Researcher: A lone aspartate sits among the basic and hydrophobic side chains of a mostly helical patch on our target, a Rhizobium protein containing an RNA polymerase sigma-70 region 2 domain. The binder is a nanobody.

The target sequence: MEQSHESVRENIVTNISRHRRLKAEIEELGPTFRSLAQALCKNPADAEDLVQELMAVTFANLDRFPDGMSLKSWMFENMYDSFRRKFDISK

The starting nanobody: EVQLVESGGGLVQPGGSLRLSCAASGFSSGNIQVIGWVRRAPGKGEELVAYIFIEFGTTDYADSVKGRFTISADISKNTAYLQMNSLRVEDTAVYYCAKFEDVGGTITEHWGQGTLVTVSS

Computed backbone of the complex, before any changes:
Amino acid sequence: MEQSHESVRENIVTNISRHRRLKAEIEELGPTFRSLAQALCKNPADAEDLVQELMAVTFANLDRFPDGMSLKSWMFENMYDSFRRKFDISK
Amino acid sequence: EVQLVESGGGLVQPGGSLRLSCAASGFSSGNIQVIGWVRRAPGKGEELVAYIFIEFGTTDYADSVKGRFTISADISKNTAYLQMNSLRVEDTAVYYCAKFEDVGGTITEHWGQGTLVTVSS
């Protein structure tokens, strides 16, 4: 009986499919977050650095993305956190 | 054909450490690829221990090993590693490396031959 082997395979395949769907959605949101970064940053180089950091952080934490939260909202939180860290904007 | 070669198993005392390696014959570029470690203890079913997405670096672990095991990959060497620390007798098992790849929407899978880890006094 190979049912346990099947269960492990199903787990991994499910996570690959989830990653594929999320990757596609993140890439489709690219222009939106590039526009937001340009609005937050005064020059294009800083805006592009912020987008690159957003993408890296977002992909690195895909396994922690809450199922009940919109991907756009979660990415906005990630961008805001990265912006604050990158530019040390606090009182 | 993808071939997976495990190494690093052996006999170790409780509290000890081992590092398993899984050398693949190659990783393609641009495809979603996962290397995972699955273990089978005597008289037990299979347990997915850990996996890593090669291009993204994201990882996940079974609750039973969180904080003790760390999975990593060296893309330039086509190799994944499982660092096993604070080993316990219940970690005794044959450990298998598996590779899953999304090739144009079809997921392929390959399995290694297994390496024995024995944790005993």

Modeller: Every structure and outcome here comes from computer prediction, with nothing measured in a lab. Numbering runs sequentially along each chain, without an antibody scheme.

Researcher: What's leucine in place of Tyr51, in the binder's CDR2, likely to do to binding?

Modeller: Likely nothing. The swap trades an aromatic ring and hydroxyl for a smaller aliphatic group, but neither version docks convincingly. The start remains the running best.

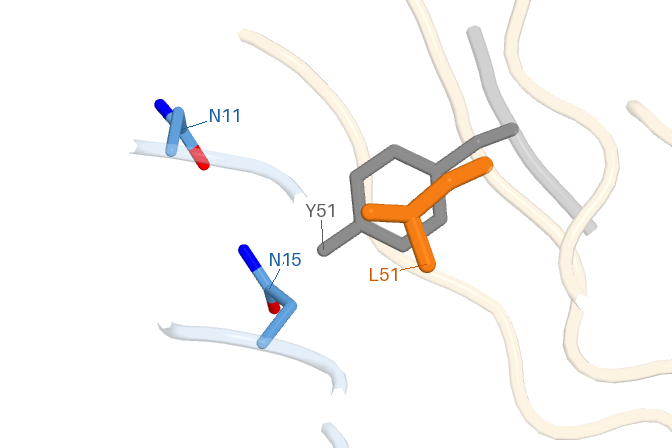
Leucine in place of Tyr51 near target Asn11 and Asn15, with the old side chain gray, the new one orange and target residues blue. Each close-up shows one of several predicted models, with close polar atoms joined by dashes; the text follows the consensus of the predictions, so the two can differ.

Researcher: Does lysine in place of Phe100, in CDR3, reduce affinity?

Modeller: Yes, predicted affinity falls. A charge replaces a hydrophobic ring, though without a reliable pose I can't tie the loss to a contact.

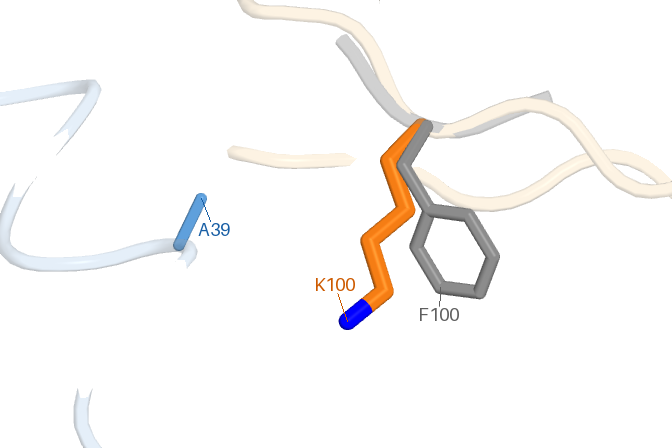
Lysine in place of Phe100, with target Ala39 and the old binder laid onto the new pose.

Researcher: Is alanine in place of Glu109, also in CDR3, expected to increase affinity?

Modeller: No, a decrease is expected. Losing an acid could matter against a basic patch, but the docking is too uncertain to say.

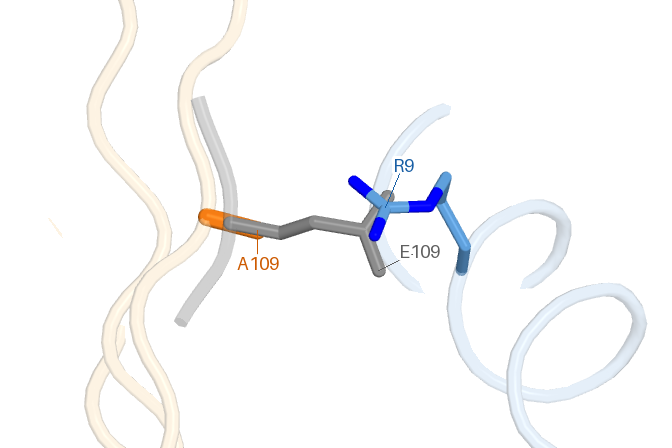
Alanine in place of Glu109, with target Arg9.

Researcher: What are phenylalanine in place of Tyr51, tyrosine in place of Phe53 and proline in place of Gly105 likely to do?

Modeller: Likely nothing. Moving a hydroxyl between CDR2 rings and stiffening CDR3 still leaves the nanobody without a settled position.

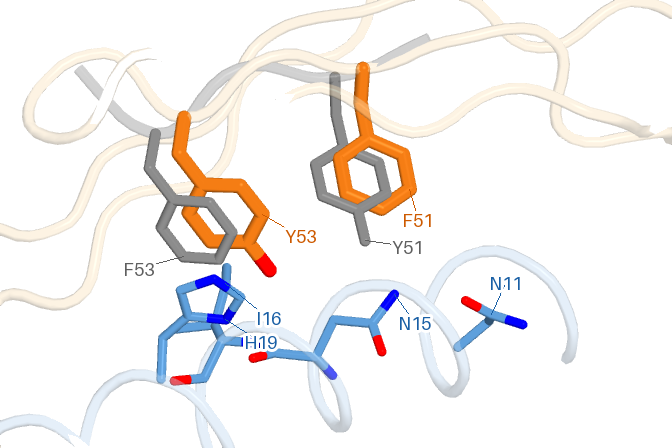
Tyrosine in place of Phe53 and phenylalanine in place of Tyr51, with target Asn11, Asn15, Ile16 and His19.

Researcher: Do tyrosine in place of Phe56, serine in place of Thr59 and aspartate in place of Phe100 reduce affinity?

Modeller: Yes, modelled affinity drops. The CDR2 swaps are conservative, while binder position 100 again gains a charge. I suspect that one, but there are no dependable contacts to check.

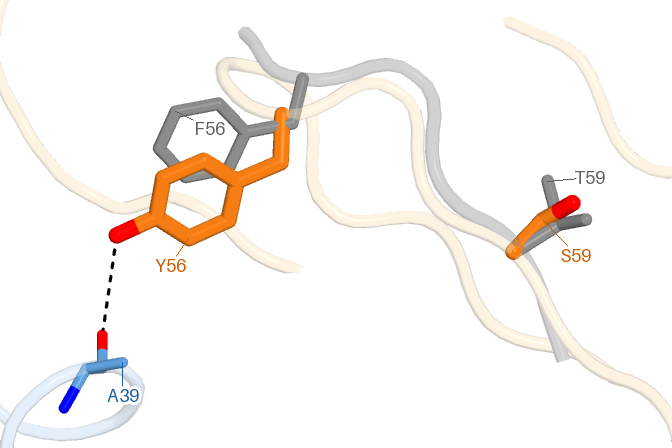
Tyrosine in place of Phe56 and serine in place of Thr59, with target Ala39 and the old binder laid onto the new pose.

Researcher: Are histidine in place of Tyr51 and serine in place of Thr58, both in CDR2, expected to increase affinity?

Modeller: Yes, a large increase is expected, and this becomes the running best. A definite pose appears, with both new residues hydrogen-bonded to target Asp63, that lone aspartate. Binder Ser58 reaches its backbone as well. Smaller polar side chains may fit around the acid more easily, though this trial can't divide the credit.

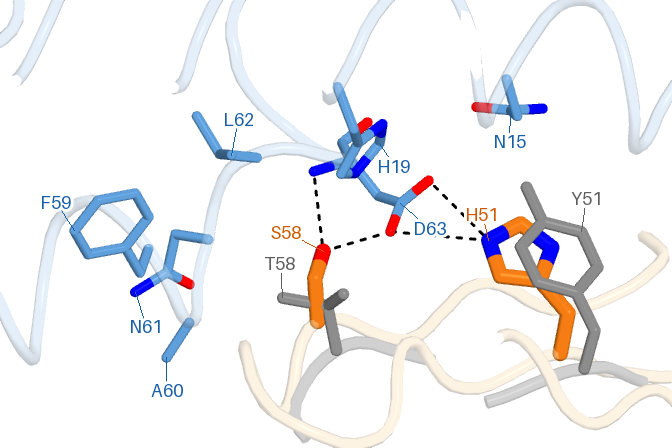
Serine in place of Thr58 and histidine in place of Tyr51, with target residues including Asn15, Ala60 and Asp63.

Researcher: On that design, what are asparagine in place of Ser28, isoleucine in place of Thr106 and aspartate in place of Glu109 likely to do?

Modeller: Likely nothing, so none is kept. Binder positions 28, in CDR1, and 106, in CDR3, make no lasting contact before or after. At 109, either acid lies against target Arg9 and forms a salt bridge.

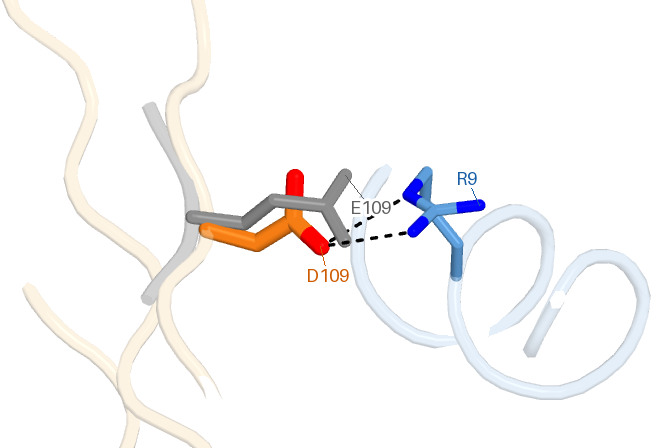
Aspartate in place of Glu109, with target Arg9.

Researcher: Do tyrosine in place of His51, leucine in place of Phe53 and isoleucine in place of Ser58 reduce affinity?

Modeller: Yes, predicted affinity falls sharply, and the pose becomes uncertain again. The swaps replace both new partners of target Asp63 and remove a ring resting on target Asn15, Ile16 and His19. Isoleucine has no hydroxyl to offer, but any of the three could contribute.

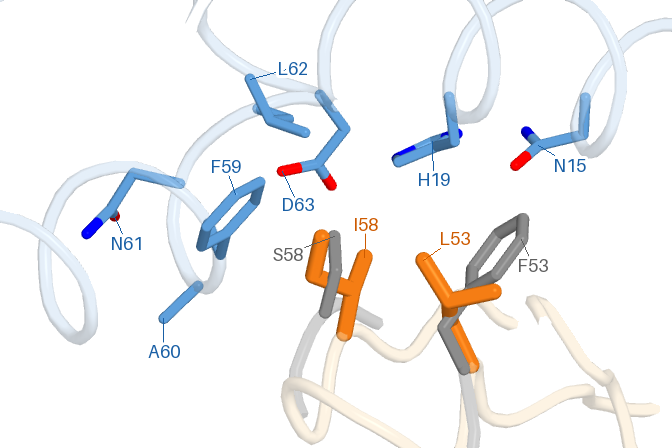
Isoleucine in place of Ser58 and leucine in place of Phe53, with target residues including Asn15, His19 and Asp63.

Researcher: Is tyrosine in place of Phe53, alone, expected to increase affinity?

Modeller: No, a large decrease is expected. Tyrosine adds hydrogen bonds to target Asn15 and to the backbone there and at Ile16, but stops packing against Ile16. Neighbouring contacts shift too, with binder Val34 leaving target Ile12 and binder Phe56 leaving target His19. Accommodating the hydroxyl may disturb the fit more than its bonds repay.

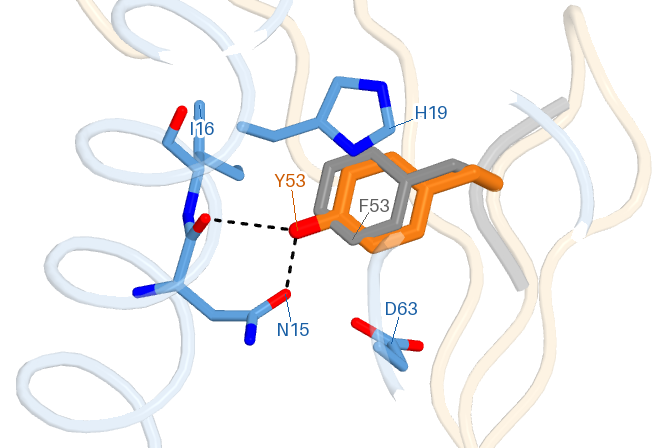
Tyrosine in place of Phe53, with target Asn15, Ile16, His19 and Asp63.

Researcher: What's tryptophan in place of Val34, in CDR1, likely to do to binding?

Modeller: It's predicted to enhance it, giving a new running best. Both side chains touch target Ile12 and Ile16, but the broad indole probably covers them more fully. Binder His51 gains a hydrogen bond to target Asn15, and binder Phe100 reaches Ile16, although binder Leu48 loses target Val8 and Ile12.

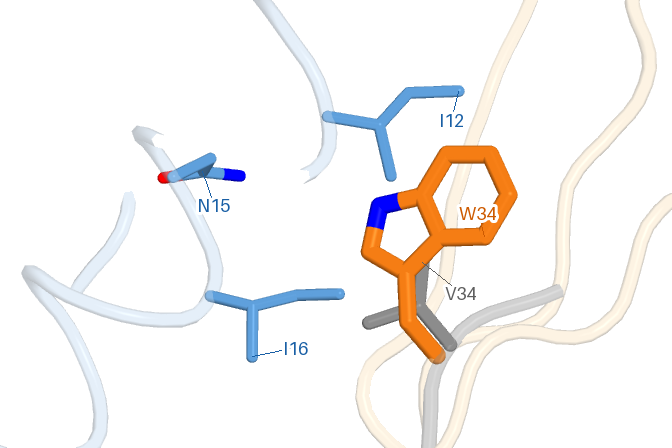
Tryptophan in place of Val34, with target Ile12, Asn15 and Ile16.

Researcher: Do glutamate in place of Phe56 and valine in place of Ile107 reduce affinity?

Modeller: No, computed affinity seems steady, and the running best stands. In CDR2, glutamate keeps the ring's contacts with target His19, Lys23 and Phe59 but loses Leu62. It adds a hydrogen bond to His19 and a salt bridge to Lys23. In CDR3, the shorter valine only grazes target Val13 and Ile16. These effects may cancel, or each may be small.

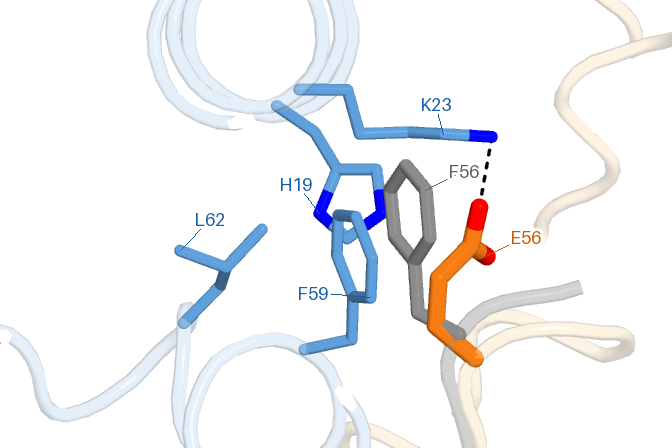
Glutamate in place of Phe56, with target His19, Lys23, Phe59 and Leu62.

Researcher: Are valine in place of Ile54, phenylalanine in place of Glu55 and glutamate in place of Phe56 expected to increase affinity?

Modeller: Yes, an increase is expected, and all three CDR2 swaps join the running best. Binder Glu56 again bonds to target His19 and Lys23. Position 54 has no regular partner either way, and 55 loses a faint touch on that lysine. Elsewhere, binder Ile32 gains target His19, and framework Tyr96 gains target Gln3. Moving the acid along the loop may suit the lysine, but no swap is isolated.

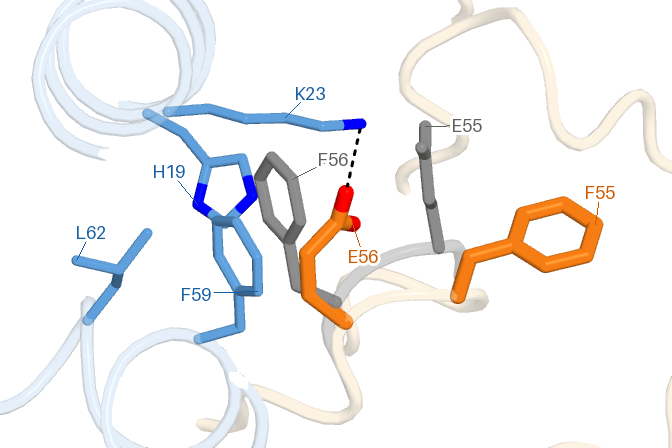
Glutamate in place of Phe56 and phenylalanine in place of Glu55, with target His19, Lys23, Phe59 and Leu62.

Researcher: What's isoleucine in place of Val103 likely to do to binding?

Modeller: Likely nothing. Neither side chain at this CDR3 position holds a contact with the target, so the extra carbon apparently has nothing to cover. Valine stays.

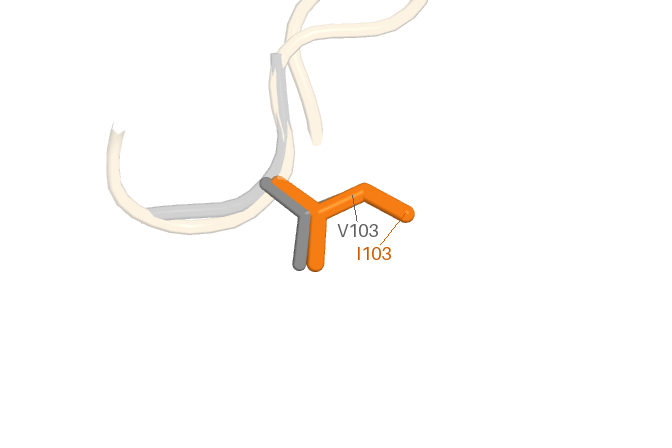
Isoleucine in place of Val103, with no target residue close enough to draw.

Researcher: Does valine in place of Ile107, by itself, reduce affinity?

Modeller: No, predicted affinity holds. Isoleucine rests against target Val13 and Ile16, whereas valine just brushes Val13. Binder Asp102 gains packing against target Arg20, which might compensate. The running best keeps isoleucine.

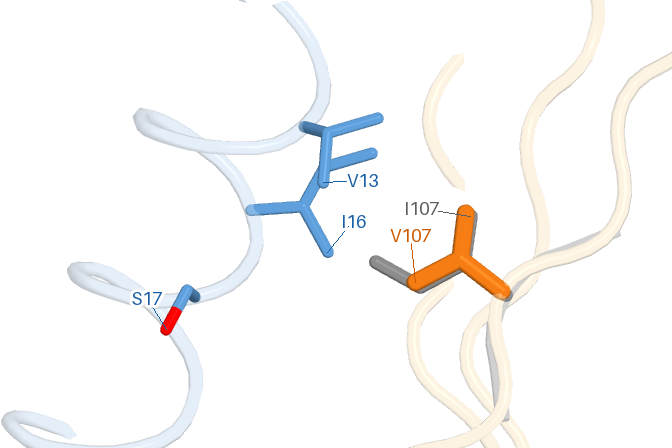
Valine in place of Ile107, with target Val13, Ile16 and Ser17.

Researcher: Are tyrosine in place of His51 and aspartate in place of Gly105 expected to increase affinity?

Modeller: No, a decrease is expected. Tyrosine still hydrogen-bonds to target Asn15 and Asp63, and binder position 105 only skims target Arg20 either way. However, binder Asp60 loses contact with target Asp63, and binder Ile107 with target Val13. The larger ring may shift the interface, although the contacts don't settle the cause.

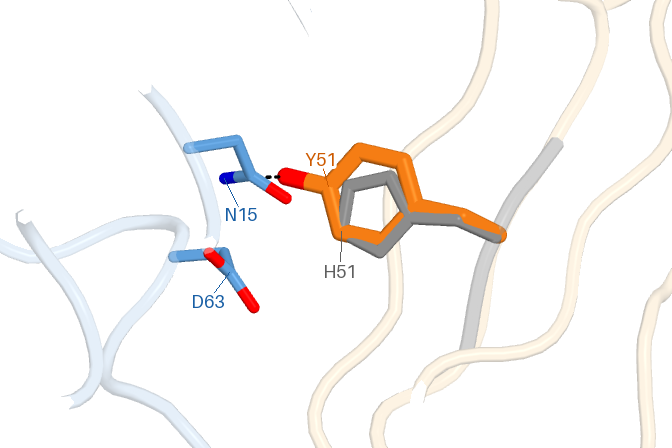
Tyrosine in place of His51, with target Asn15 and Asp63.

Researcher: What are leucine in place of Ile32 and tyrosine in place of Glu109 likely to do to binding?

Modeller: They're predicted to diminish it. In CDR1, leucine keeps target His19 and Arg20 and adds Ile16. Tyrosine exchanges the salt bridge with target Arg9 for a hydrogen bond, while binder Glu56 loses its bond to His19. The missing charge is a plausible cause, consistent with the earlier alanine trial, but leucine may share the blame.

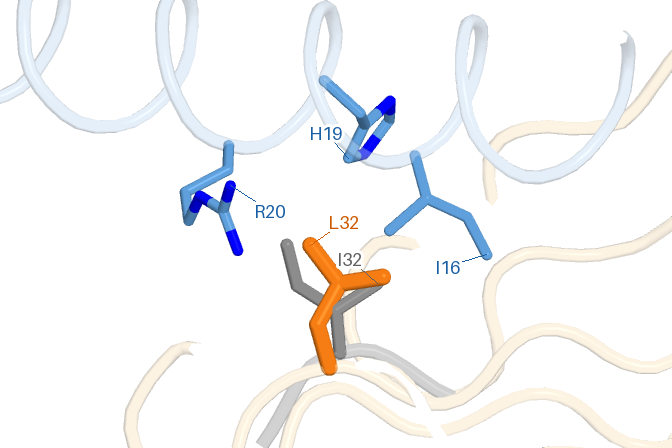
Leucine in place of Ile32, with target Ile16, His19 and Arg20.

Researcher: Do glutamate in place of Gly104 and aspartate in place of Glu109 reduce affinity?

Modeller: No, modelled affinity seems steady, and neither is carried forward. Binder position 104 gives up only a glancing contact with target Arg20. Aspartate again preserves the salt bridge to target Arg9, suggesting that charge matters more there than length.

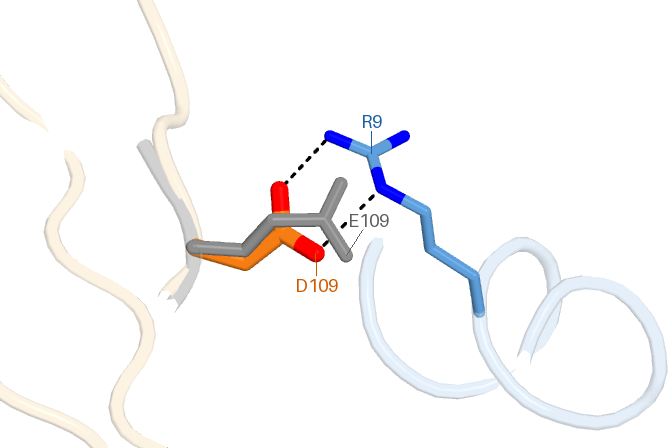
Aspartate in place of Glu109, with target Arg9.

Researcher: Are proline in place of Gly104 and aspartate in place of Gly105 expected to increase affinity?

Modeller: No, no change is expected, so the glycines stay. They scarcely reach target Arg20, and their replacements find no stable partner. Tolerance of aspartate here also points toward binder Tyr51 as the trouble in their earlier pairing.

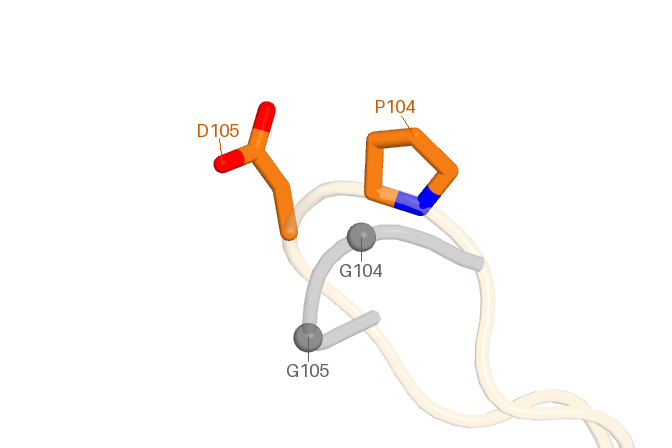
Aspartate in place of Gly105 and proline in place of Gly104, with the old binder laid onto the new pose and no target residue close enough to draw.

Researcher: What are leucine in place of Gly105 and leucine in place of Ile107 likely to do to binding?

Modeller: Likely nothing. Binder Leu105 makes no persistent contact, while Leu107 covers target Val13 and Ile16 as isoleucine does. Framework Tyr96 and Trp111 lose target Gln3 and Val8 respectively, at no evident cost.

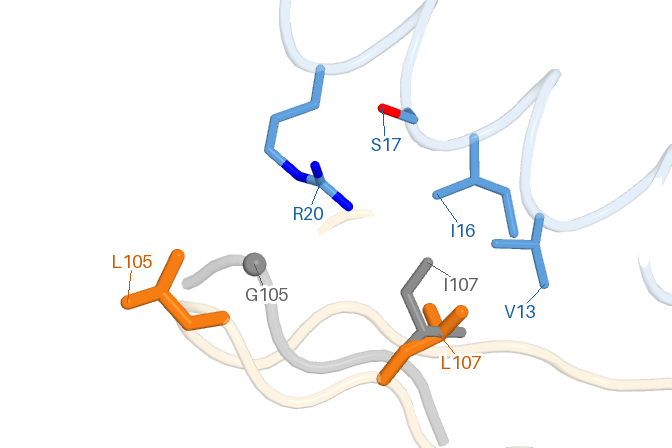
Leucine in place of both Ile107 and Gly105, with target Val13, Ile16, Ser17 and Arg20.

Researcher: Which design comes out best overall?

Modeller: The one carrying Trp34, His51, Val54, Phe55, Glu56 and Ser58. It has a confidently modelled interface and is predicted to bind far better than the start.

Its sequence: EVQLVESGGGLVQPGGSLRLSCAASGFSSGNIQWIGWVRRAPGKGEELVAHIFVFEGSTDYADSVKGRFTISADISKNTAYLQMNSLRVEDTAVYYCAKFEDVGGTITEHWGQGTLVTVSS

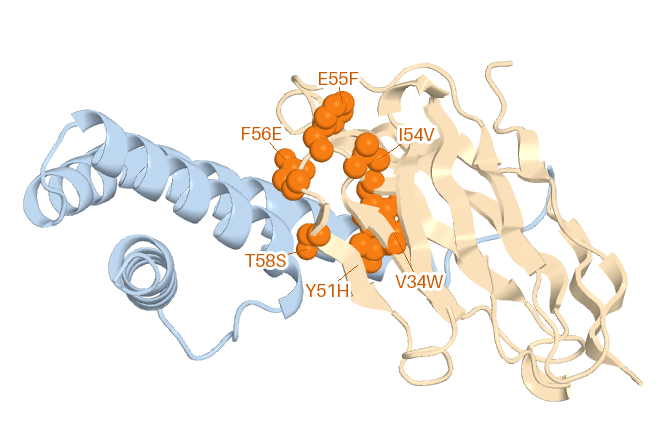
The whole final complex, with the target pale blue, the binder pale orange and side chains that differ from the start as orange spheres.

Researcher: So what does this target want from a binder?

Modeller: The predictions favor compact hydrogen-bonding side chains around target Asp63, supplied together by binder His51 and Ser58. They also favor aromatic cover over the helix bearing target Ile12 and Ile16, from binder Trp34, Phe53 and Phe100, with framework Trp111 extending it to target Val8. Around that core, acids meet the target's bases: binder Glu109 pairs with Arg9, binder Asp102 with Arg20 and binder Glu56 with Lys23.

On the binder, either acid serves at 109, valine or leucine is tolerated at 107, and swaps at 103 to 105 offer no predicted gain. The clearest thing to avoid is a hydroxyl on the ring at 53, despite its extra hydrogen bonds. With less certainty, the predictions also disfavor a charge at 100, losing the acid at 109 and returning to tyrosine at 51.